The target is a DUF218 domain-containing protein from Bacillaceae.

Target sequence: MRRFLKIISILIVAYALYTGYSLWTYGEKENIPDADAAIVLGAAQWNGEPSPVFKGRLKQALELYKEDKVDYLIFTGGGSQEAASSEAEVGKEYAVRNGIPNEAILIEKHSLVTEENLINAKKVAARKGIDSYLLVSDQFHLKRAAGEAENQGMDVIGVPTQYSAYETLKTKTPFFLREWAYLMVYQITSLFS

Starting minibinder sequence: SDEEIEDLFVSFNAKAWSAMLRGFQVGVKKGSPEQEEQTEEEKKAHEEAIKYLLYAILFNIIMIIKLD

The two are predicted to dock like this:
């Protein structure tokens, strides 16, 4: 019995270490492949202006478009109950203001959670024959978000923003710990769905 | 005794992992804003859940060392 419990503990610790390592190193690629579209996962906006977190994601997505890595940008996300604008609308307004043509932009503005963002992005993308995606967000969020997209049958590669508002270990550590816990919760609960 | 070790192993892991799961279920689905816009209630629940995650990992490291 003691050897069996030891093996279980080793498996638990190995799982935790593996998930932590995979999260910390996620998206370390020298070359970003081309795809049909970039999906930008929403973040907070304040009276129609993107938060520093959201702006960082938007900057990365606009760079991908301007470098011809994607043909379309997809902005998803609704607003808080009291918001005048959705996250998707704020993202589109930012992109247009920075020179992205309207015809390259698709929006979905009702989603409140990552699963809905991805389902609804896929729906608007279908009208343009979009089959491959770059998923733009902050690094520690992407492992869970890309996993959800793959579970929905999407062909996606996560692209962490280079313009993250999480610039120091002091800001990264709480963010890492939360997303590490989220990733494990997501994976464990997916076994029971 | 082996029975006492088995009971401790099961009860601690069940409690710690359940507490971690419950803490993140509160904050996961409810249209949560990105990290910098969390409510204070969500922030406290996540901090408590992270504490139990760390306890669970430490406990299992100790079990690896103590169980020959």
């Amino acid at each position: 019995m003691r050897r069996f419990l030891k093996i279980i503990s080793i498996l638990i610790v190995a799982y935790a270490l593996y998930t932590g390592y995979s999260l910390w190193t996620y998206g370390e690629k020298e070359n970003i492949p081309d795809a049909d579209a970039a999906i930008v996962l929403g973040a907070a906006q304040w009276n129609g202006e993107p938060s520093p977190v959201f702006k960082g994601r938007l900057k990365q997505a606009l760079e991908l478009y301007k470098e011809d890595k994607v043909d379309y940008l997809i902005f998803t996300g609704g607003g808080s109950q009291e918001a005048a604008s959705s996250e998707a609308e704020v993202g589109k307004e930012y992109a247009v203001r920075n020179g992205i043509p309207n015809e390259a932009i698709l929006i979905e503005k009702h989603s409140l959670v990552t699963e809905e963002n991805l389902i609804n992005a896929k729906k608007v993308a279908a009208r343009k024959g979009i089959d491959s995606y770059l998923l733009v967000s902050d690094q520690f969020h992407l492992k869970r978000a890309a996993g959800e997209a793959e579970n929905q049958g999407m062909d996606v590669i996560g692209v962490p923003t280079q313009y993250s508002a999480y610039e120091t270990l002091k800001t990264k550590t709480p963010f890492f710990l939360r997303e590490w816990a989220y990733l494990m919760v997501y994976q464990i609960t997916s076994l029971f769905s | 005794s082996d029975e006492e070790i088995e009971d401790l192993f099961v009860s601690f892991n069940a409690k710690a992992w359940s507490a971690m799961l419950r803490g993140f279920q509160v904050g996961v689905k409810k249209g949560s804003p990105e990290q910098e816009e969390q409510t204070e209630e969500e922030k406290k629940a996540h901090e408590e859940a992270i504490k139990y995650l760390l306890y669970a990992i430490l406990f299992n490291i100790i079990m690896i060392i103590k169980l020959d």

All structures and binding effects here are computed rather than measured, so they may be mistaken.

The first variant makes the swaps D2L/F9M/Q38F/I64Q in the starting sequence, our initial working design. On the binder's first helix, D2 forms a salt bridge with target R2, and F9 rests against target L5 and I8. Loop residue Q38 grazes target R178, while I64, on the second helix, covers target S9, I10 and V13. Against the working design, this variant is predicted to bind far more weakly. It has no reliable modeled placement, so its contacts are unknown. Losing an aromatic ring at 9 and making 64 polar could both cost hydrophobic packing.

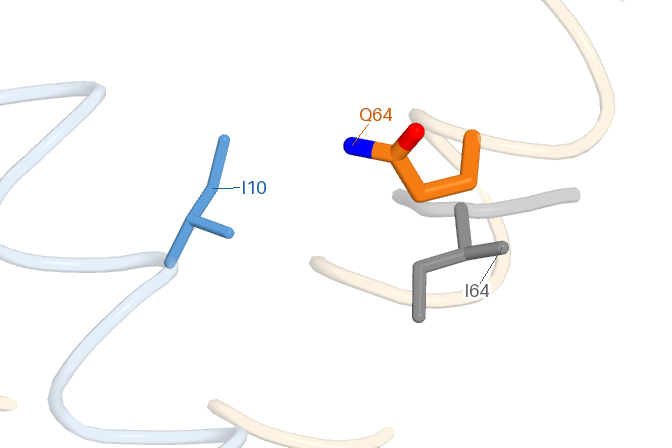
I64Q near target I10, with the old binder overlaid on the new pose, the old side chain gray, the new one orange and the target blue. These views use one predicted model apiece and draw its polar contacts as dashes; only those that persist from model to model count as bonds in the text.

In D2W/K30L/G31L/L67D, binder D2 starts out paired with target R2, while K30 and G31 lightly brush the target loop around V113. Binder L67 lies against target R2, L5 and K6. In the model, these swaps appear to impair binding severely. W2 still touches target R2 but cannot form a salt bridge, D67 keeps only target K6, and the new leucines find little to hold. The binder shifts, and its W17 and L21 lose packing. A new salt bridge from binder D68 to target K6 is apparently too little compensation.

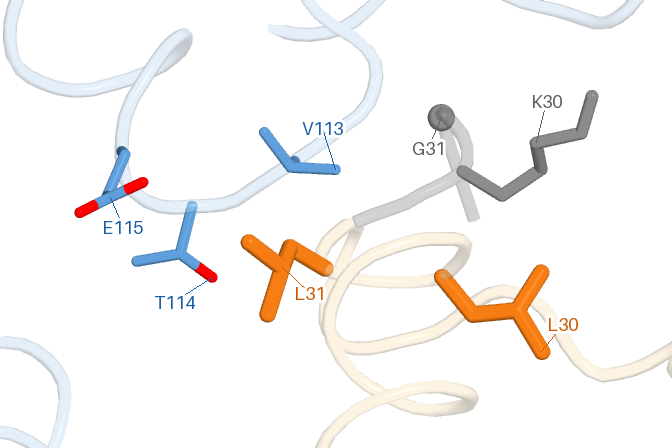
G31L and K30L, overlaid near target V113, T114 and E115.

E37Q changes a binder loop residue that only skims target A44 and W46. The prediction classes it as affinity-neutral, and the working design stays. Q37 makes an equally faint contact with target S80, suggesting that the charge here contributes little.

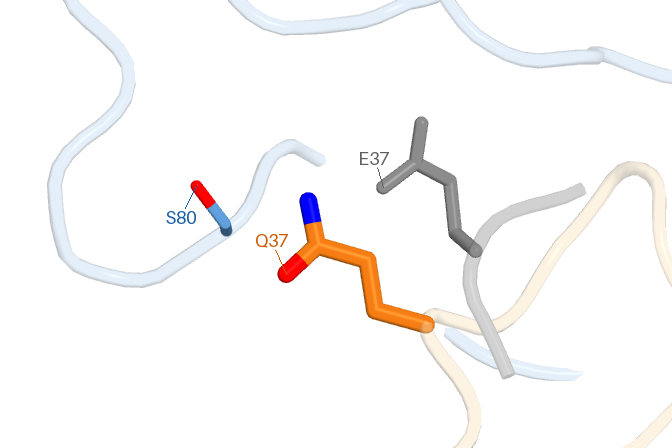
E37Q, overlaid near target S80.

D2A/E34Q/N60V/D68S alters the binder's salt bridges from D2 to target R2 and from loop residue E34 to target R57. Binder N60 hydrogen-bonds to target S9 and touches I12, while D68 grazes target K6. I'd call this a loser for predicted binding, by a wide margin. A2 and S68 make no lasting contact, Q34 moves to target V113, and V60 meets target V13. Valine's side chain cannot replace the asparagine's hydrogen bond, which may matter, though the swaps cannot be judged separately.

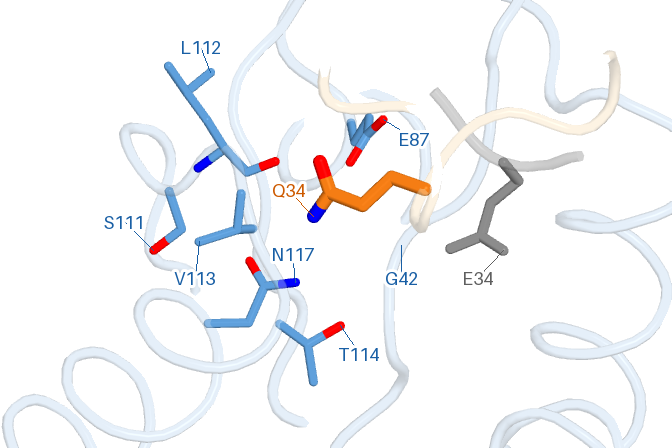
E34Q among target G42, E87, L112 and V113.

Next comes N13L/F24M/Q38G/I61E. Binder F24 sits against R178, A181, Y182 and V185 on a target helix, and binder I61 touches target V13. N13 and Q38 scarcely reach the target. Compared with the working design, the variant is expected to bind much more weakly. The binder adopts a different pose, with M24 touching target Y182 and V185 and the other new residues making no stable contact. Plausibly, position 24 misses its ring and glutamate at 61 is a poor partner for a valine.

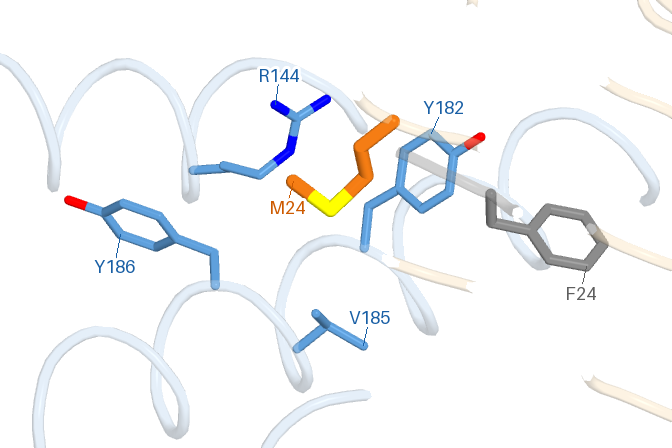
F24M, overlaid near target R144, Y182, V185 and Y186.

D2T/K29E/E34K/L67V revisits the binder's salt bridges from D2 to target R2 and from E34 to target R57. It also changes K29, which brushes target V113, and L67, which covers target R2, L5 and K6. Modeled binding appears essentially unaffected, and the swaps are not kept. T2 hydrogen-bonds to target R2, V67 retains the backbone hydrogen bond to target K6, and E29 has no regular partner. K34 now pairs with target E87. Having both R57 and E87 within reach may let the target accept either charge from this loop.

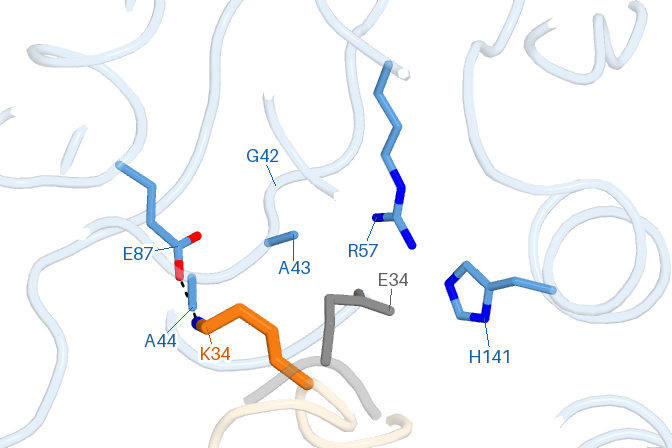
E34K with target G42, A43, R57 and E87.

In E6I/W17L/G31Y/I50F, the binder's original E6 touches target M1, W17 lies on target I12 and M184, G31 skims target L112 and V113, and I50 meets target L177 and R178. The computed verdict is affinity-neutral, so the working design stands. I6 keeps target M1, L17 barely reaches target I188, and F50 holds target L177. As the binder shifts, Y31 settles against target V113 and hydrogen-bonds to the backbone of target G42. Such gains may offset the packing lost at 17.

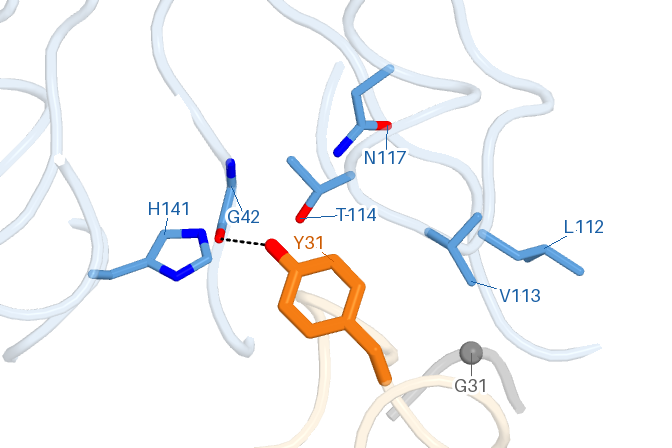
G31Y with target G42, L112 and V113.

D2A/G27P/L53Q/I57E reaches the middle of the binder's second helix, where L53 contacts target W180, A181 and M184, and I57 contacts target A16 and W180. Binder D2 pairs with target R2, and G27 grazes target Y182. I'd call this a heavy loss for predicted binding. No dependable pose emerges. Burying polar groups against the surface around target W180 is probably costly, and proline could also distort the binder's first helix.

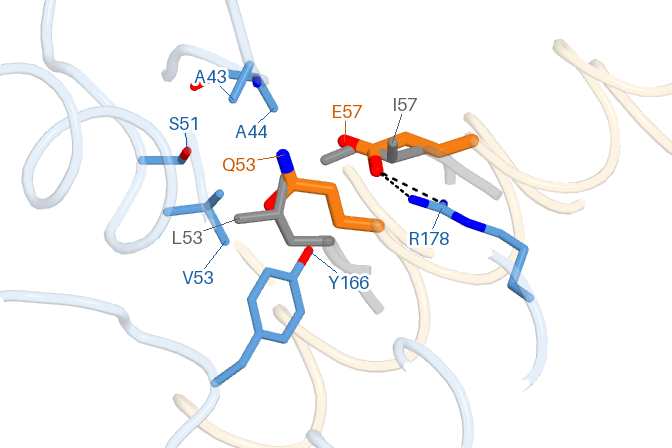
L53Q and I57E in overlay, with target A43, A44, V53, Y166 and R178.

D2I/W17V/N60K/K66A replaces binder W17, on target I12 and M184, and N60, hydrogen-bonded to target S9. Binder D2 pairs with target R2, which K66 only brushes. Set beside the working design, the variant has far weaker predicted binding. Its placement is too uncertain to supply an explanation. On general grounds, valine is small and poorly suited to a helix, and lysine is a long, charged substitute for a compact amide.

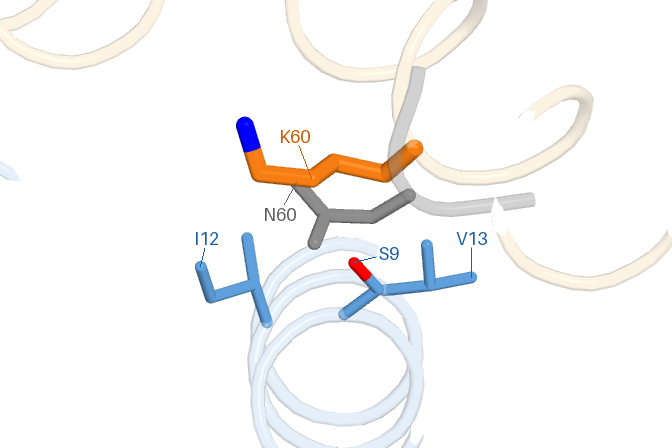
N60K with target S9, I12 and V13.

With F9T/F24V/E36L/I64Q, the swaps fall on binder F9 (against target L5 and I8), F24 (against the target helix around Y182) and I64 (against target S9, I10 and V13). Loop residue E36 just skims target V53 and Y166. The combination appears to impair modeled binding greatly. Again there is no trustworthy pose, but shrinking both aromatic residues while making 64 polar would likely loosen several hydrophobic patches at once.

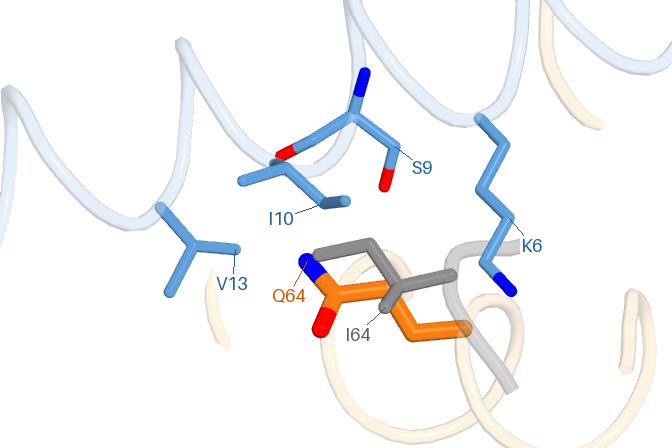
I64Q with target K6, S9, I10 and V13.

I5E/F9S/M20L/G31F changes binder F9, on target L5 and I8, and M20, on target V185. Binder I5 lightly touches target R2 and L5, as G31 does target L112 and V113. The predicted class is strongly affinity-reducing. E5 gains a salt bridge with target R2, L20 keeps target V185, and F31 nestles among target L41, G42, T114 and N117. However, S9 loses hold of the target and the binder shifts. New contacts need not add up to a better interface, and the recurring losses in variants lacking F9 suggest that its ring matters.

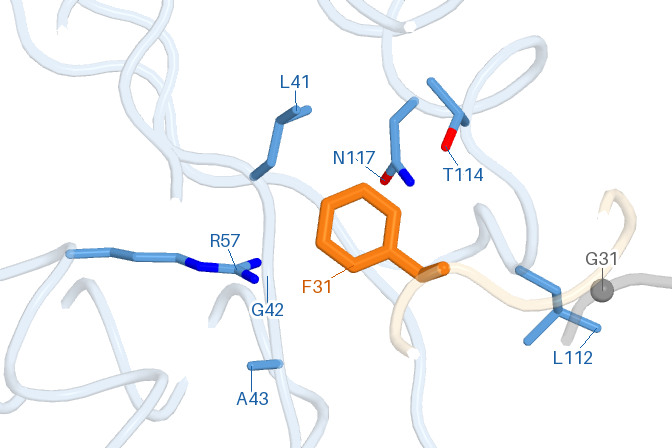
G31F, overlaid among target L41, G42, T114 and N117.

In N13Y/I50Y/I64V/L67Q, binder N13 initially grazes target I12, and I50 rests on target L177 and R178. Binder I64 and L67 lie along the target's first helix, between R2 and V13. I'd call this a loser in the prediction, and by a long way. Without a credible pose, contacts cannot say why. Phenylalanine was tolerated at 50 in another combination, so a ring alone is an unconvincing cause; the added hydroxyl or reduced packing at 64 and 67 might contribute.

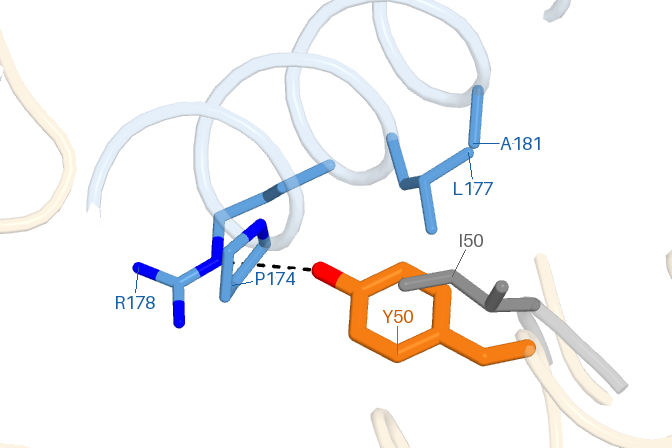
I50Y with target P174, L177, R178 and A181.

F24Y adds a hydroxyl to the binder ring that lies against target R178, A181, Y182 and V185. Relative to the working design, the variant is predicted to bind tighter, and it becomes the new working design. The pose shifts so that Y24 contacts target Y182, V185 and Y186, while binder W17 leaves target I12 and M184 for V185, I188 and T189. This lone swap earns the credit. Tyrosine keeps the aromatic surface, and its polar tip may favor a seat beside the target's tyrosines, repacking the helix around it.

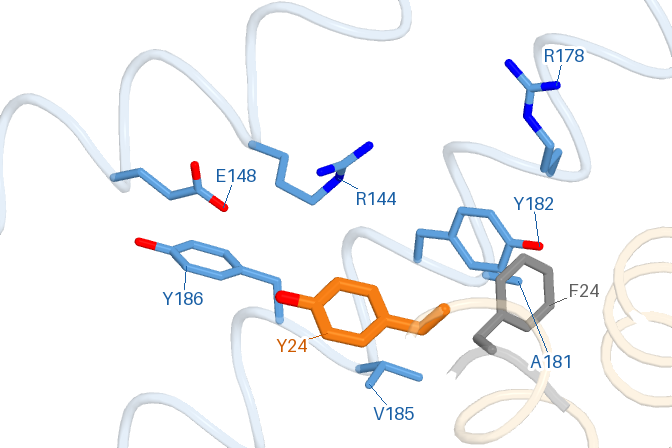
F24Y with target R178, A181, Y182, V185 and Y186.

On that background comes G23D/E34K/I64R/L67T. The backbone of binder G23 hydrogen-bonds to target Y182, and E34 now only brushes target Y166, F175 and R178. Binder I64 and L67 still line the target's first helix. These swaps appear to impair binding in the model and are dropped. D23 touches target Y182 without the hydrogen bond, K34 grazes target A44, R64 keeps only target I10, and T67 hydrogen-bonds to target K6. The lost bond at 23 and the thinner packing at 64 and 67 are plausible causes.

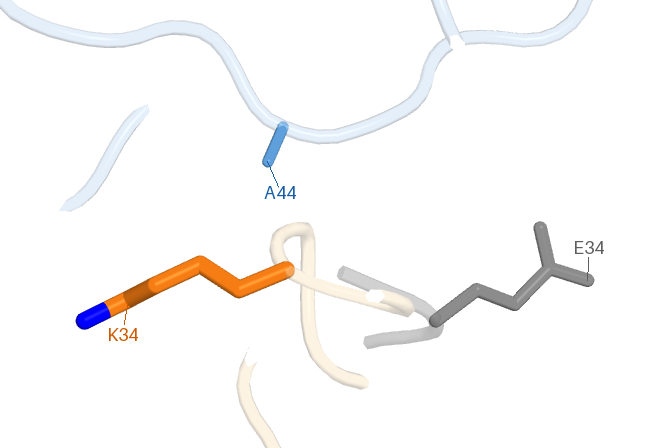
E34K, overlaid near target A44.

E6L replaces a glutamate on the binder's first helix that leans on target M1. Its predicted classification is affinity-neutral, and it is not carried forward. L6 touches target M1 and L5, and binder I5 closes on target R2. Extra packing this near the edge of the interface may be too exposed to count for much.

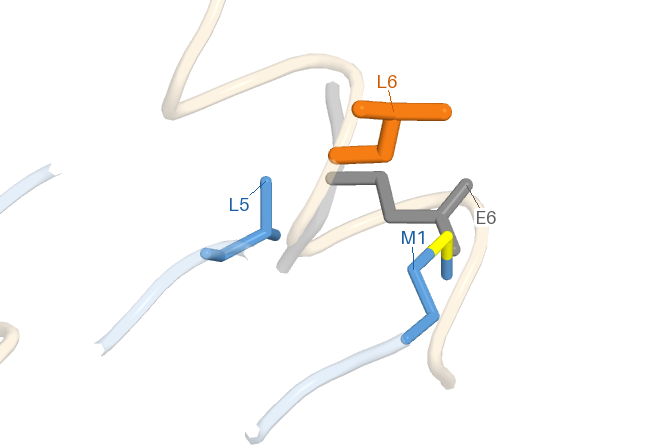
E6L with target M1 and L5.

I5Y enlarges the neighboring binder residue, which barely reaches target R2 and L5. I'd call it neutral for predicted binding, so I5 stays. Y5 lies against target R2, while binder I64 loses contact with target V13. The gain and loss may cancel, or both may be minor.

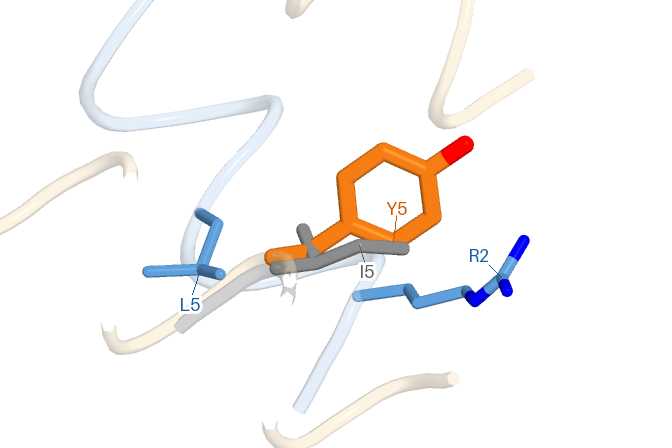
I5Y with target R2 and L5.

In W17F/G27D/Q35E/H46E, binder W17 starts on target V185, I188 and T189, G27 has no stable partner, and loop residue Q35 touches target V53. Binder H46, on the second helix, contacts target R178 and hydrogen-bonds to target Y182. Versus the working design, the variant is predicted to bind tighter, and all its swaps are kept. F17 retains target V185 and I188. D27 forms a salt bridge with target R144, as E46 does with target R178. E35 lies against target W46 and hydrogen-bonds to target S51 and the backbone of V53. Binder P33 also gains packing, and binder E36 no longer sits close to the like charge of target E87. Better charge matching is a likely reason, though no swap is isolated.

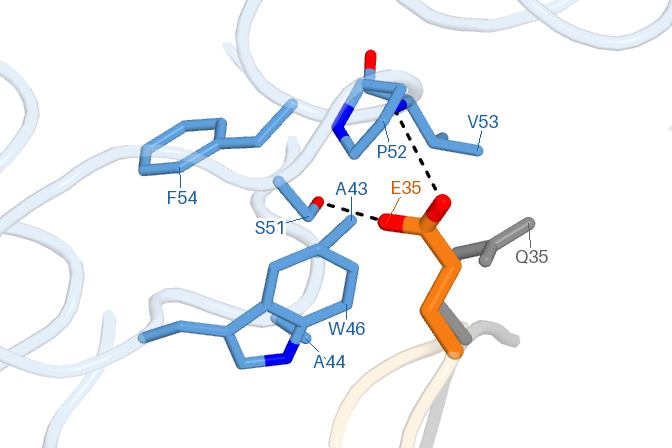
Q35E with target W46, S51 and V53.

The best design overall carries W17F/F24Y/G27D/Q35E/H46E and is predicted to bind far better than the start, with a confidently modeled interface.

Final sequence: SDEEIEDLFVSFNAKAFSAMLRGYQVDVKKGSPEEEEQTEEEKKAEEEAIKYLLYAILFNIIMIIKLD

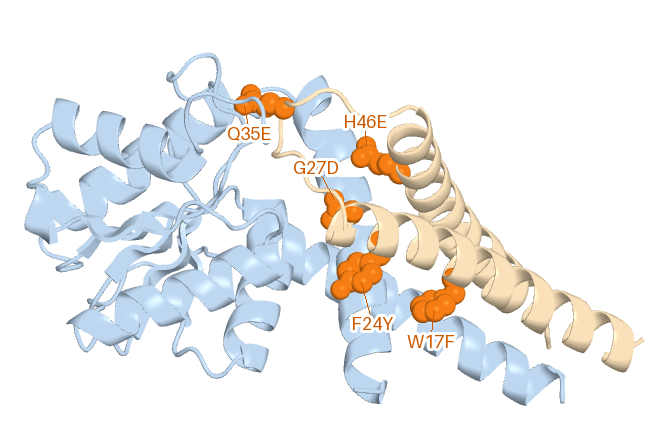
The whole final complex, with the target pale blue, the binder pale orange and the side chains that differ from the start as orange spheres.

The predictions favor a binder that lays hydrophobic side chains along the target's helices. On the binder's first helix, that means F9 against target L5 and I8, F17 and M20 around target V185, and tyrosine at 24 beside target Y182 and Y186, the only gain traced to a single swap. Along the second helix and tail, I50, L53, I57, I61, I64 and L67 cover the region around target W180 and the target's first helix, with binder N60 supplying a hydrogen bond to target S9.

Around that core, the predictions favor, as a group, acidic residues at binder 27 and 46 facing target R144 and R178, and glutamate at 35 near target S51. Binder positions 5, 6 and 37 tolerate the single swaps tried, without predicted benefit. The warnings all come from combined swaps and are less certain: avoid giving up the rings at binder 9 and 24, replacing N60, or putting polar or charged side chains at 53, 57, 61, 64 and 67.